Q: The target is an Immunity protein 30 domain-containing protein: MPAPTPETLRALTETLSDVTEYLRENPDPDEALALVEPLLDEYTGLPVQLADTLRALARTVQEHQAIPRTAHVNLLIAELRSAAWEQTDQHTLHYVLDELRALHDDAESGQGCSRCR

The starting design is a 79-residue minibinder: MSRAEYLKRFVYDYAKWLLKRPEISRESADGLADALKAYLKYVNHPELKRIADRLSEDFDQEEIVRLIARLAEIVKRMQ

Here is the predicted structure of the unmutated complex.
């Protein structure tokens, strides 16, 4: 696997901006939901991946031999782990996504609108 | 759904999902421990607290799997 670069990471954030622009253009709600759902997936989505990245960064700092193990450094490591938790603490978001999935499934059970009159 | 019910469901479902992976990363185990600690703000459960603390320590893959499996069993019985 190639090592990431600042350019590839900026491209990631630019892609998110493109998703926002797409949504500003009032696309079909079903297509918009389907596009965004993998991004927000509770186990594999961006919030979880970002949280894992922050946790790995905290461990990298904690295990670096050149970084002194002062009380201040330990506090910064703890704050980084707290920030990681904040990325995935999304009770309201996942409640809303569950409700949207239920609404979508009801529409699909009623034949959906792929051939609606 | 209350926040406490959400956290219980998330902890249980995430534990089960992780057990299906061929390997559980340190980051994922730490994330599960953090979620469990958030849930423990709503319940007083000494064994779950010990598991949360143990998941934050350096254990090999076999120990992490054992802890997460025990966690899932306990939370399942709480439902």
């Amino acid at each position: 696997m190639p090592a990431p670069t600042p350019e590839t990471l900026r491209a990631l954030t630019e892609t998110l901006s493109d998703v926002t622009e797409y949504l500003r253009e009032n696309p079909d709600p079903d297509e918009a939901l389907a596009l965004v759902e993998p991004l927000l997936d509770e186990y594999t989505g961006l919030p979880v991946q970002l949280a894992d990245t922050l946790r790995a960064l905290a461990r990298t700092v904690q295990e670096h031999q050149a970084i002194p193990r002062t009380a201040h450094v330990n506090l910064l490591i703890a704050e980084l782990r707290s920030a990681a938790w904040e990325q995935t603490d999304q009770h309201t978001l996942h409640y809303v996504l569950d409700e949207l999935r239920a609404l979508h499934d009801d529409a699909e059970s009623g034949q959906g609108c792929s051939r609606c009159r | 759904m209350s926040r406490a019910e959400y956290l219980k469901r998330f902890v249980y479902d995430y534990a089960k999902w992780l057990l299906k992976r061929p390997e559980i990363s340190r980051e994922s185990a730490d994330g599960l421990a953090d979620a469990l600690k958030a849930y423990l703000k709503y319940v007083n459960h000494p064994e779950l607290k010990r598991i949360a603390d143990r998941l934050s320590e350096d254990f090999d893959q076999e120990e992490i799997v054992r802890l997460i499996a025990r966690l899932a069993e306990i939370v399942k019985r709480m439902q």

What does the site look like?

A: Target helices present Val48, Trp85 and charged residues such as Asp52, Arg55 and Arg59. Its loops add Glu42, Tyr43 and Asp89. All structures and outcomes here are computed, with no experimental confirmation.

Q: How does the binder fare with Arg3→Tyr + Trp17→Tyr in helix 1 and Asp34→Tyr in helix 2?

A: The start has no reliable placement on the target, so its contacts are unknown. This variant ranks worse, and it too lacks a placement that could explain why.

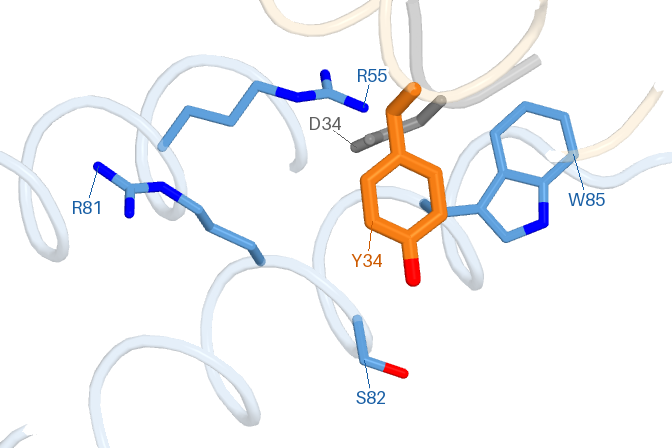
Asp34→Tyr, old side chain gray and new orange, with target Arg55 and Trp85 in blue. Each close-up shows one of several predicted models, with close polar atoms joined by dashes; the description keeps to bonds found in a majority of the models.

Q: What about Arg3→Glu + Arg26→Gln + Ala33→Tyr, the latter two in helix 2?

A: Predicted binding is reduced relative to the start. The binder becomes more negative, but no dependable contacts link that to the result.

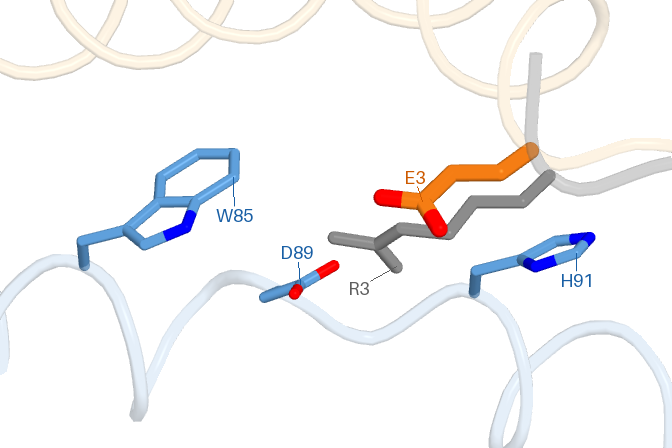
Arg3→Glu with target Trp85, Asp89 and His91.

Q: And Arg3→His + Leu7→Phe + Trp17→Phe + Asp34→Pro?

A: It is inferior to the start by the score, and still unplaced. Proline may disrupt helix 2, though its effect is not isolated.

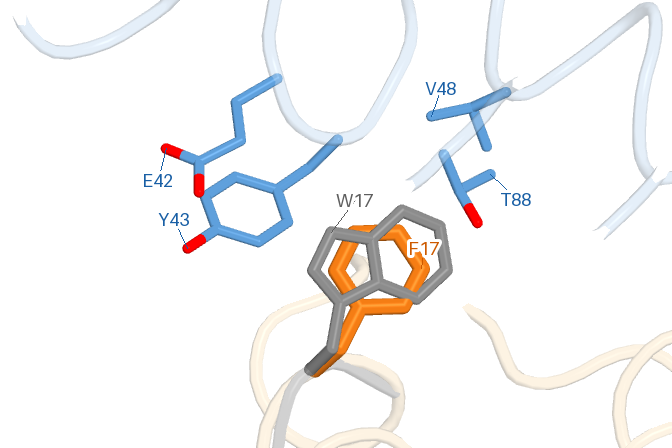
Trp17→Phe with target Tyr43 and Val48, the old binder overlaid on the new pose.

Q: What does Tyr14→Leu do alone, in helix 1?

A: Predicted affinity rises, making this the current lead. The binder now has a defined position, with Leu14 against target Tyr43. A smaller hydrophobic side chain may fit more easily beside the binder's bulky Trp17.

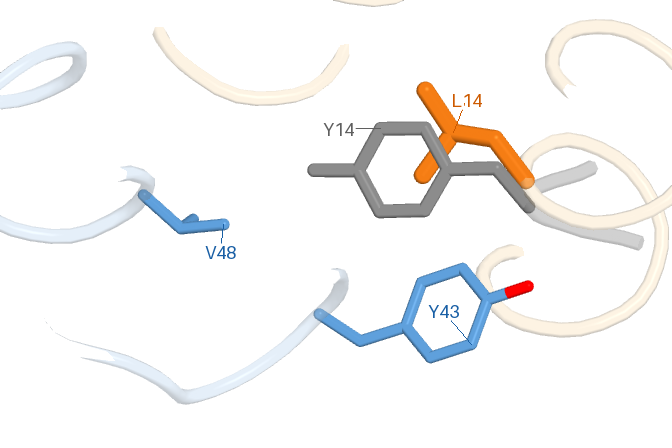
Tyr14→Leu with target Tyr43 and Val48.

Q: How about Tyr6→Trp in the same helix?

A: Tyr6 lies against target Gln90 and His91 and hydrogen-bonds to the Gln90 backbone. The change ranks far worse, and the placement becomes uncertain. Tryptophan lacks the hydroxyl, and its larger ring may fit poorly among these neighbours.

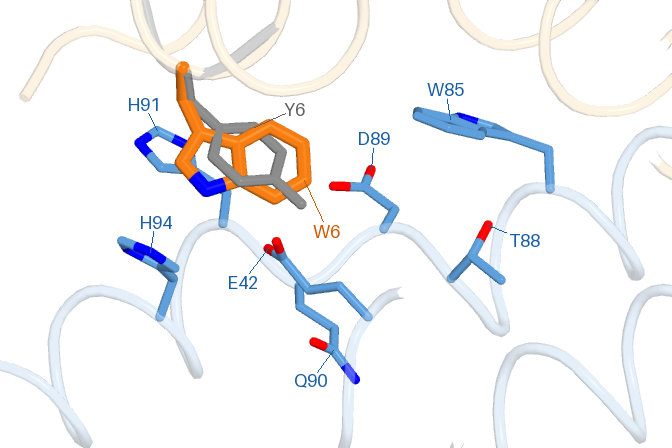
Tyr6→Trp overlaid on the earlier pose, with target Gln90 and His91.

Q: And Leu7→Val + Asp13→Leu + Arg26→Trp + Glu27→Arg?

A: In helix 1, Leu7 touches target Trp85 and Asp13 grazes target Tyr43. In helix 2, Arg26 lies against target Arg59 and pairs with its Glu63, while Glu27 meets target Asp52 and Ala56. Predicted affinity falls sharply, leaving no trustworthy pose. Lost packing or disturbed charge pairing could contribute.

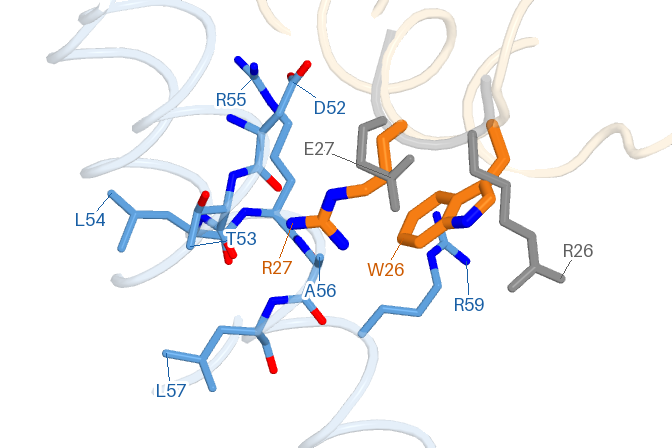
Glu27→Arg + Arg26→Trp overlaid on the earlier pose, with target Asp52 and Arg59.

Q: What happens with Arg3→Tyr?

A: Arg3 forms a salt bridge with target Asp89 and touches its His91. Replacing it is expected to reduce affinity greatly. The pose becomes doubtful, perhaps because the current lead depends on that bridge.

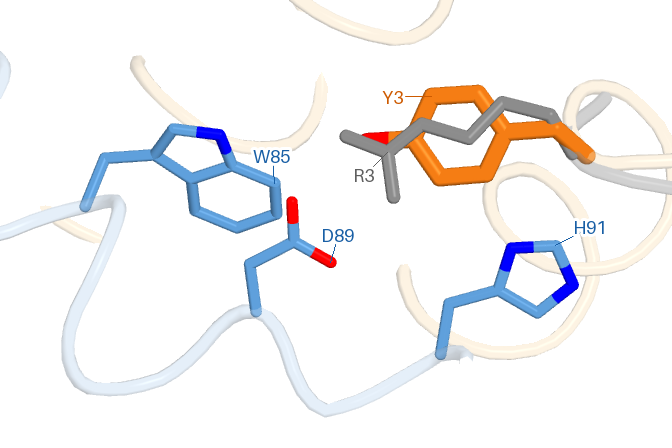
Arg3→Tyr overlaid on the earlier pose, with target Asp89 and His91.

Q: What of Arg26→Leu + Glu27→Asp + Gly31→Glu + Phe59→Asp?

A: Arg26 and Glu27 meet the target's charged helix as before, Gly31 brushes target Arg55, and the binder's loop residue Phe59 has no lasting partner. The variant ranks far worse and cannot be placed reliably. Losing the bridge to target Glu63 is one possible cause.

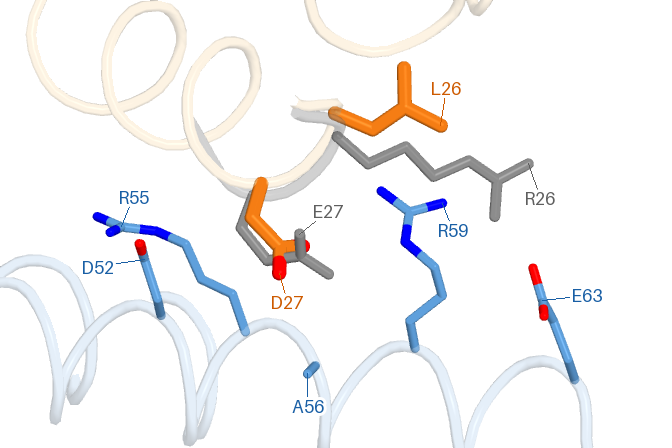
Glu27→Asp + Arg26→Leu overlaid on the earlier pose, with target Arg59 and Glu63.

Q: And Tyr6→Arg + Arg9→Lys + Trp17→Glu + Gly31→Ala?

A: Besides the Tyr6 and Gly31 contacts, these affect Arg9's salt bridge to target Glu42 and Trp17's contact with target Tyr43. Predicted binding is much reduced, with no settled pose. Swapping two aromatic rings for charges plausibly costs packing.

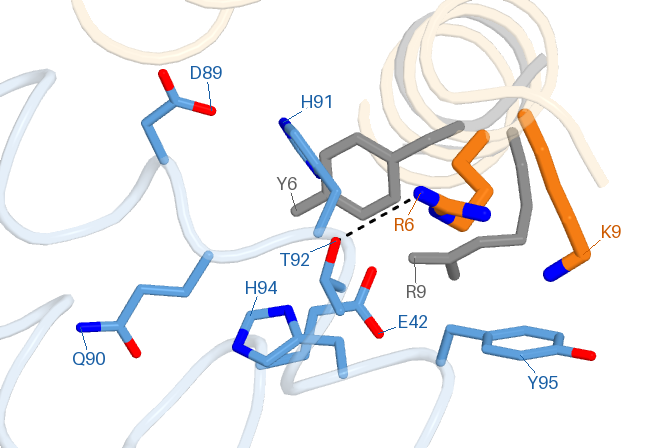
Tyr6→Arg + Arg9→Lys with target Glu42, Gln90 and His91.

Q: How does Phe10→Trp fare?

A: Phe10, in helix 1, rests on target Glu42 and Trp85. Predicted binding is essentially unchanged, so the change is not kept. Trp10 only skims those partners. Binder Asp34 gains contact with target Trp85 while binder Arg3 and Tyr6 lose some packing, which may cancel out.

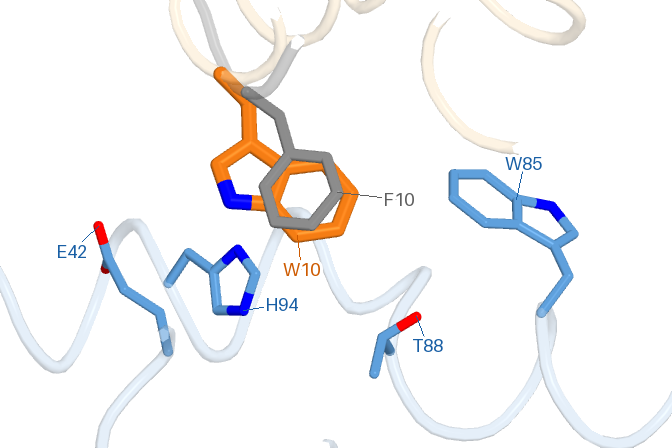
Phe10→Trp with target Glu42 and Trp85.

Q: What about Arg3→Tyr + Tyr6→Trp + Phe10→Trp + Asp30→Glu?

A: The first three start with the contacts already described. Asp30, in helix 2, pairs with target Arg59 and touches its Arg81. The combination is expected to enhance affinity and becomes the current lead.

Tyr3 hydrogen-bonds to target Asp89 and touches its His91. Trp6 spreads over target residues 89 to 91 and hydrogen-bonds to target His94. Trp10 meets target Glu42, Tyr43 and His94, and Glu30 keeps the salt bridge. None of the aromatic changes helps alone, so the rings may fit cooperatively along one helix face, although Glu30 could also matter.

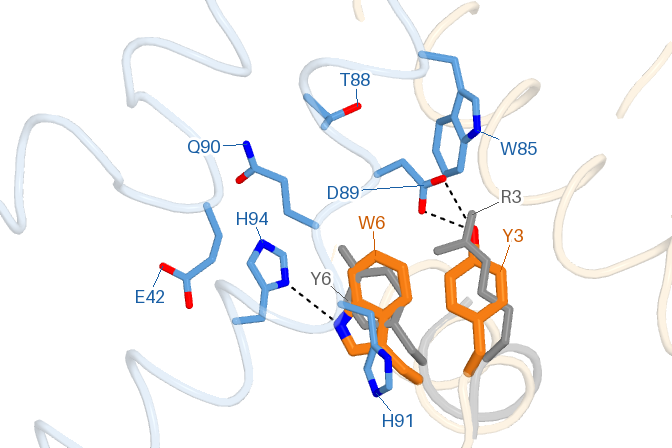
Tyr6→Trp + Arg3→Tyr with target Asp89, His91 and His94.

Q: And Leu14→Tyr + Trp17→Val + Lys20→Arg, all in helix 1?

A: Leu14 touches target Tyr43, Trp17 touches target Tyr43 and Thr44, and Lys20 has no stable partner. This trial ranks better and becomes the current lead. Tyr14 reaches target Tyr43 and Val48, Val17 stays on that tyrosine, and Arg20 remains free. Binder Arg9 gains bridges to target Glu42 and Asp98, while Trp6 moves its hydrogen bond from target His94 to Glu42. Shrinking residue 17 may make room for tyrosine's return at 14.

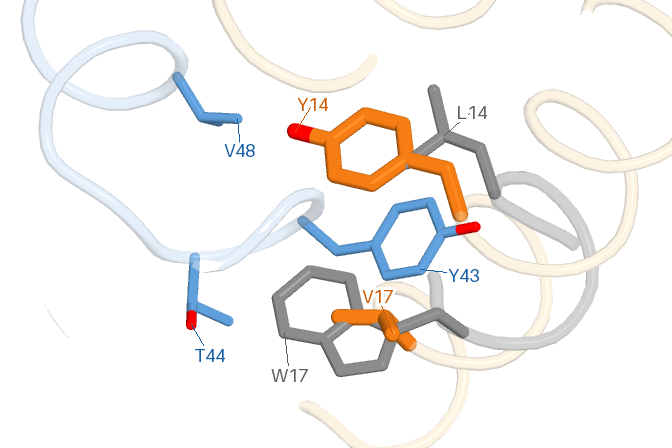
Trp17→Val + Leu14→Tyr with target Tyr43, Thr44 and Val48.

Q: What comes of Leu7→Phe + Arg26→Tyr + Glu30→Arg?

A: Leu7 sits on target Trp85, while Arg26 touches target Arg59 and Glu30 pairs with it. Predicted affinity falls steeply, and the pose is no longer dependable. Reversing the charge at 30 may turn attraction into repulsion.

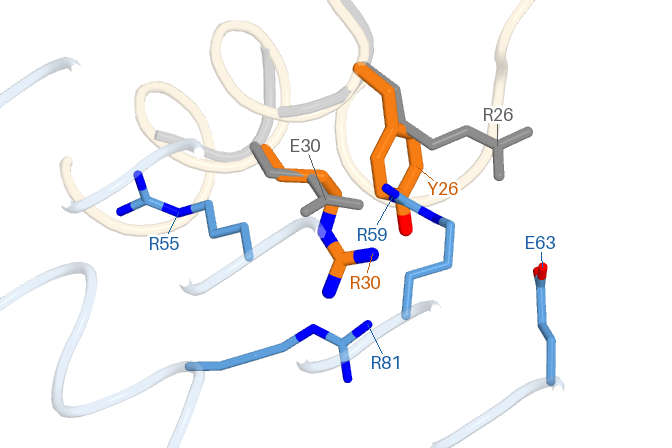
Glu30→Arg + Arg26→Tyr overlaid on the earlier pose, with target Arg59 and Glu63.

Q: And Arg9→Asn + Val17→Ile + Glu30→Gln + Ala35→Arg?

A: Arg9 and Glu30 hold their salt bridges, Val17 meets target Tyr43, and Ala35, in helix 2, meets target Trp85. The variant is far inferior by the score, with uncertain placement. Neutral amides cannot form salt bridges, and arginine may crowd the target's tryptophan.

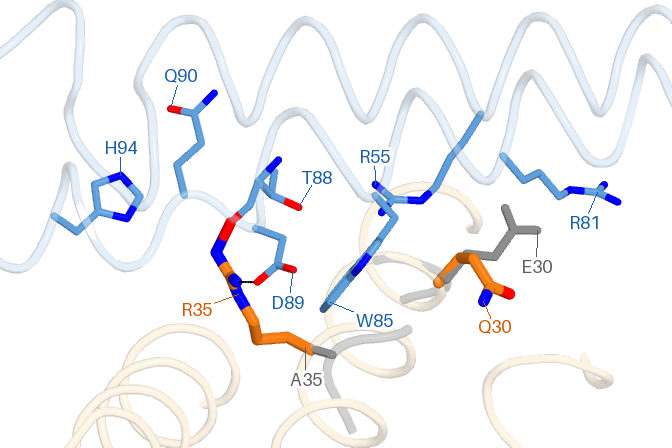
Ala35→Arg + Glu30→Gln with target Arg55, Arg81 and Trp85.

Q: What does Asn44→Asp do?

A: This binder loop residue has no persistent target contact. The variant ranks about the same and is not kept. Aspartate finds no partner either, probably explaining the tie.

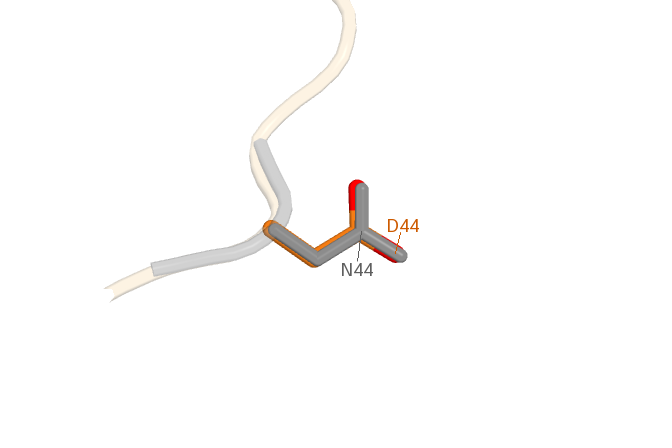
Asn44→Asp, with no target residue close enough to draw.

Q: How about Leu7→Phe + Arg26→His + Glu30→Trp + Ala35→Met?

A: Leu7 and Ala35 contact target Trp85, and Arg26 and Glu30 contact target Arg59. Predicted binding is greatly reduced, with no credible pose. Added bulk and the lost salt bridge are both plausible causes.

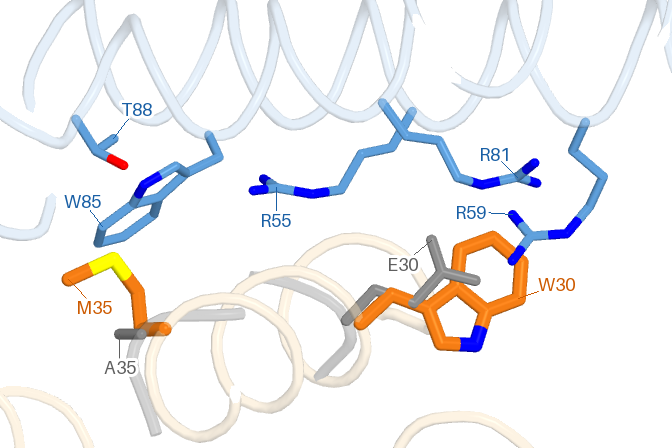
Glu30→Trp + Ala35→Met overlaid on the earlier pose, with target Arg59 and Trp85.

Q: Which design is best overall?

A: The one carrying Arg3→Tyr + Tyr6→Trp + Phe10→Trp + Trp17→Val + Lys20→Arg + Asp30→Glu. It ranks far better than the start and has a confidently predicted interface: MSYAEWLKRWVYDYAKVLLRRPEISRESAEGLADALKAYLKYVNHPELKRIADRLSEDFDQEEIVRLIARLAEIVKRMQ

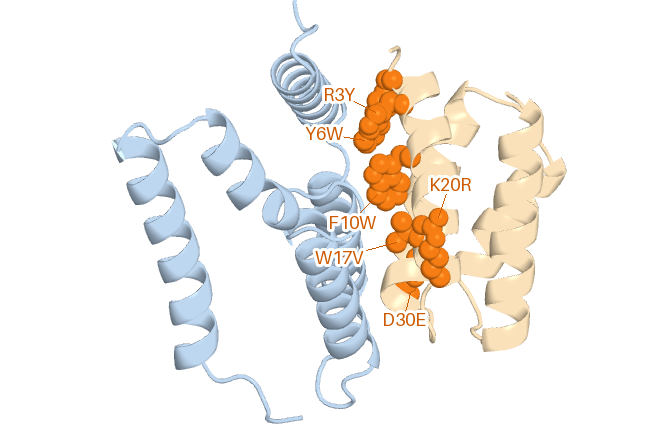
The final complex, target pale blue and binder pale orange, with side chains that differ from the start as orange spheres.

Q: What does this target want from a binder?

A: On helix 1, the predictions favor aromatics that both pack and hydrogen-bond: Tyr3 and Trp6 at target Asp89 to His91, and Trp10 at target Glu42 and Tyr43. Binder Asp13, Tyr14 and a compact Val17 surround that tyrosine, while Arg9 supplies positive charge for target Glu42 and Asp98.

On helix 2 they favor acids, with Glu27 and Glu30 facing target Arg59 and Asp34 facing target Arg55. Modest hydrophobic side chains, binder Leu7, Ala35 and Ala38, cover target Trp85.

They disfavor removing those salt bridges or adding bulk at binder positions 7 and 35, though that evidence comes from grouped changes. Neighbouring positions are best judged together, since changes that lower predicted affinity alone can belong to a combination that raises it.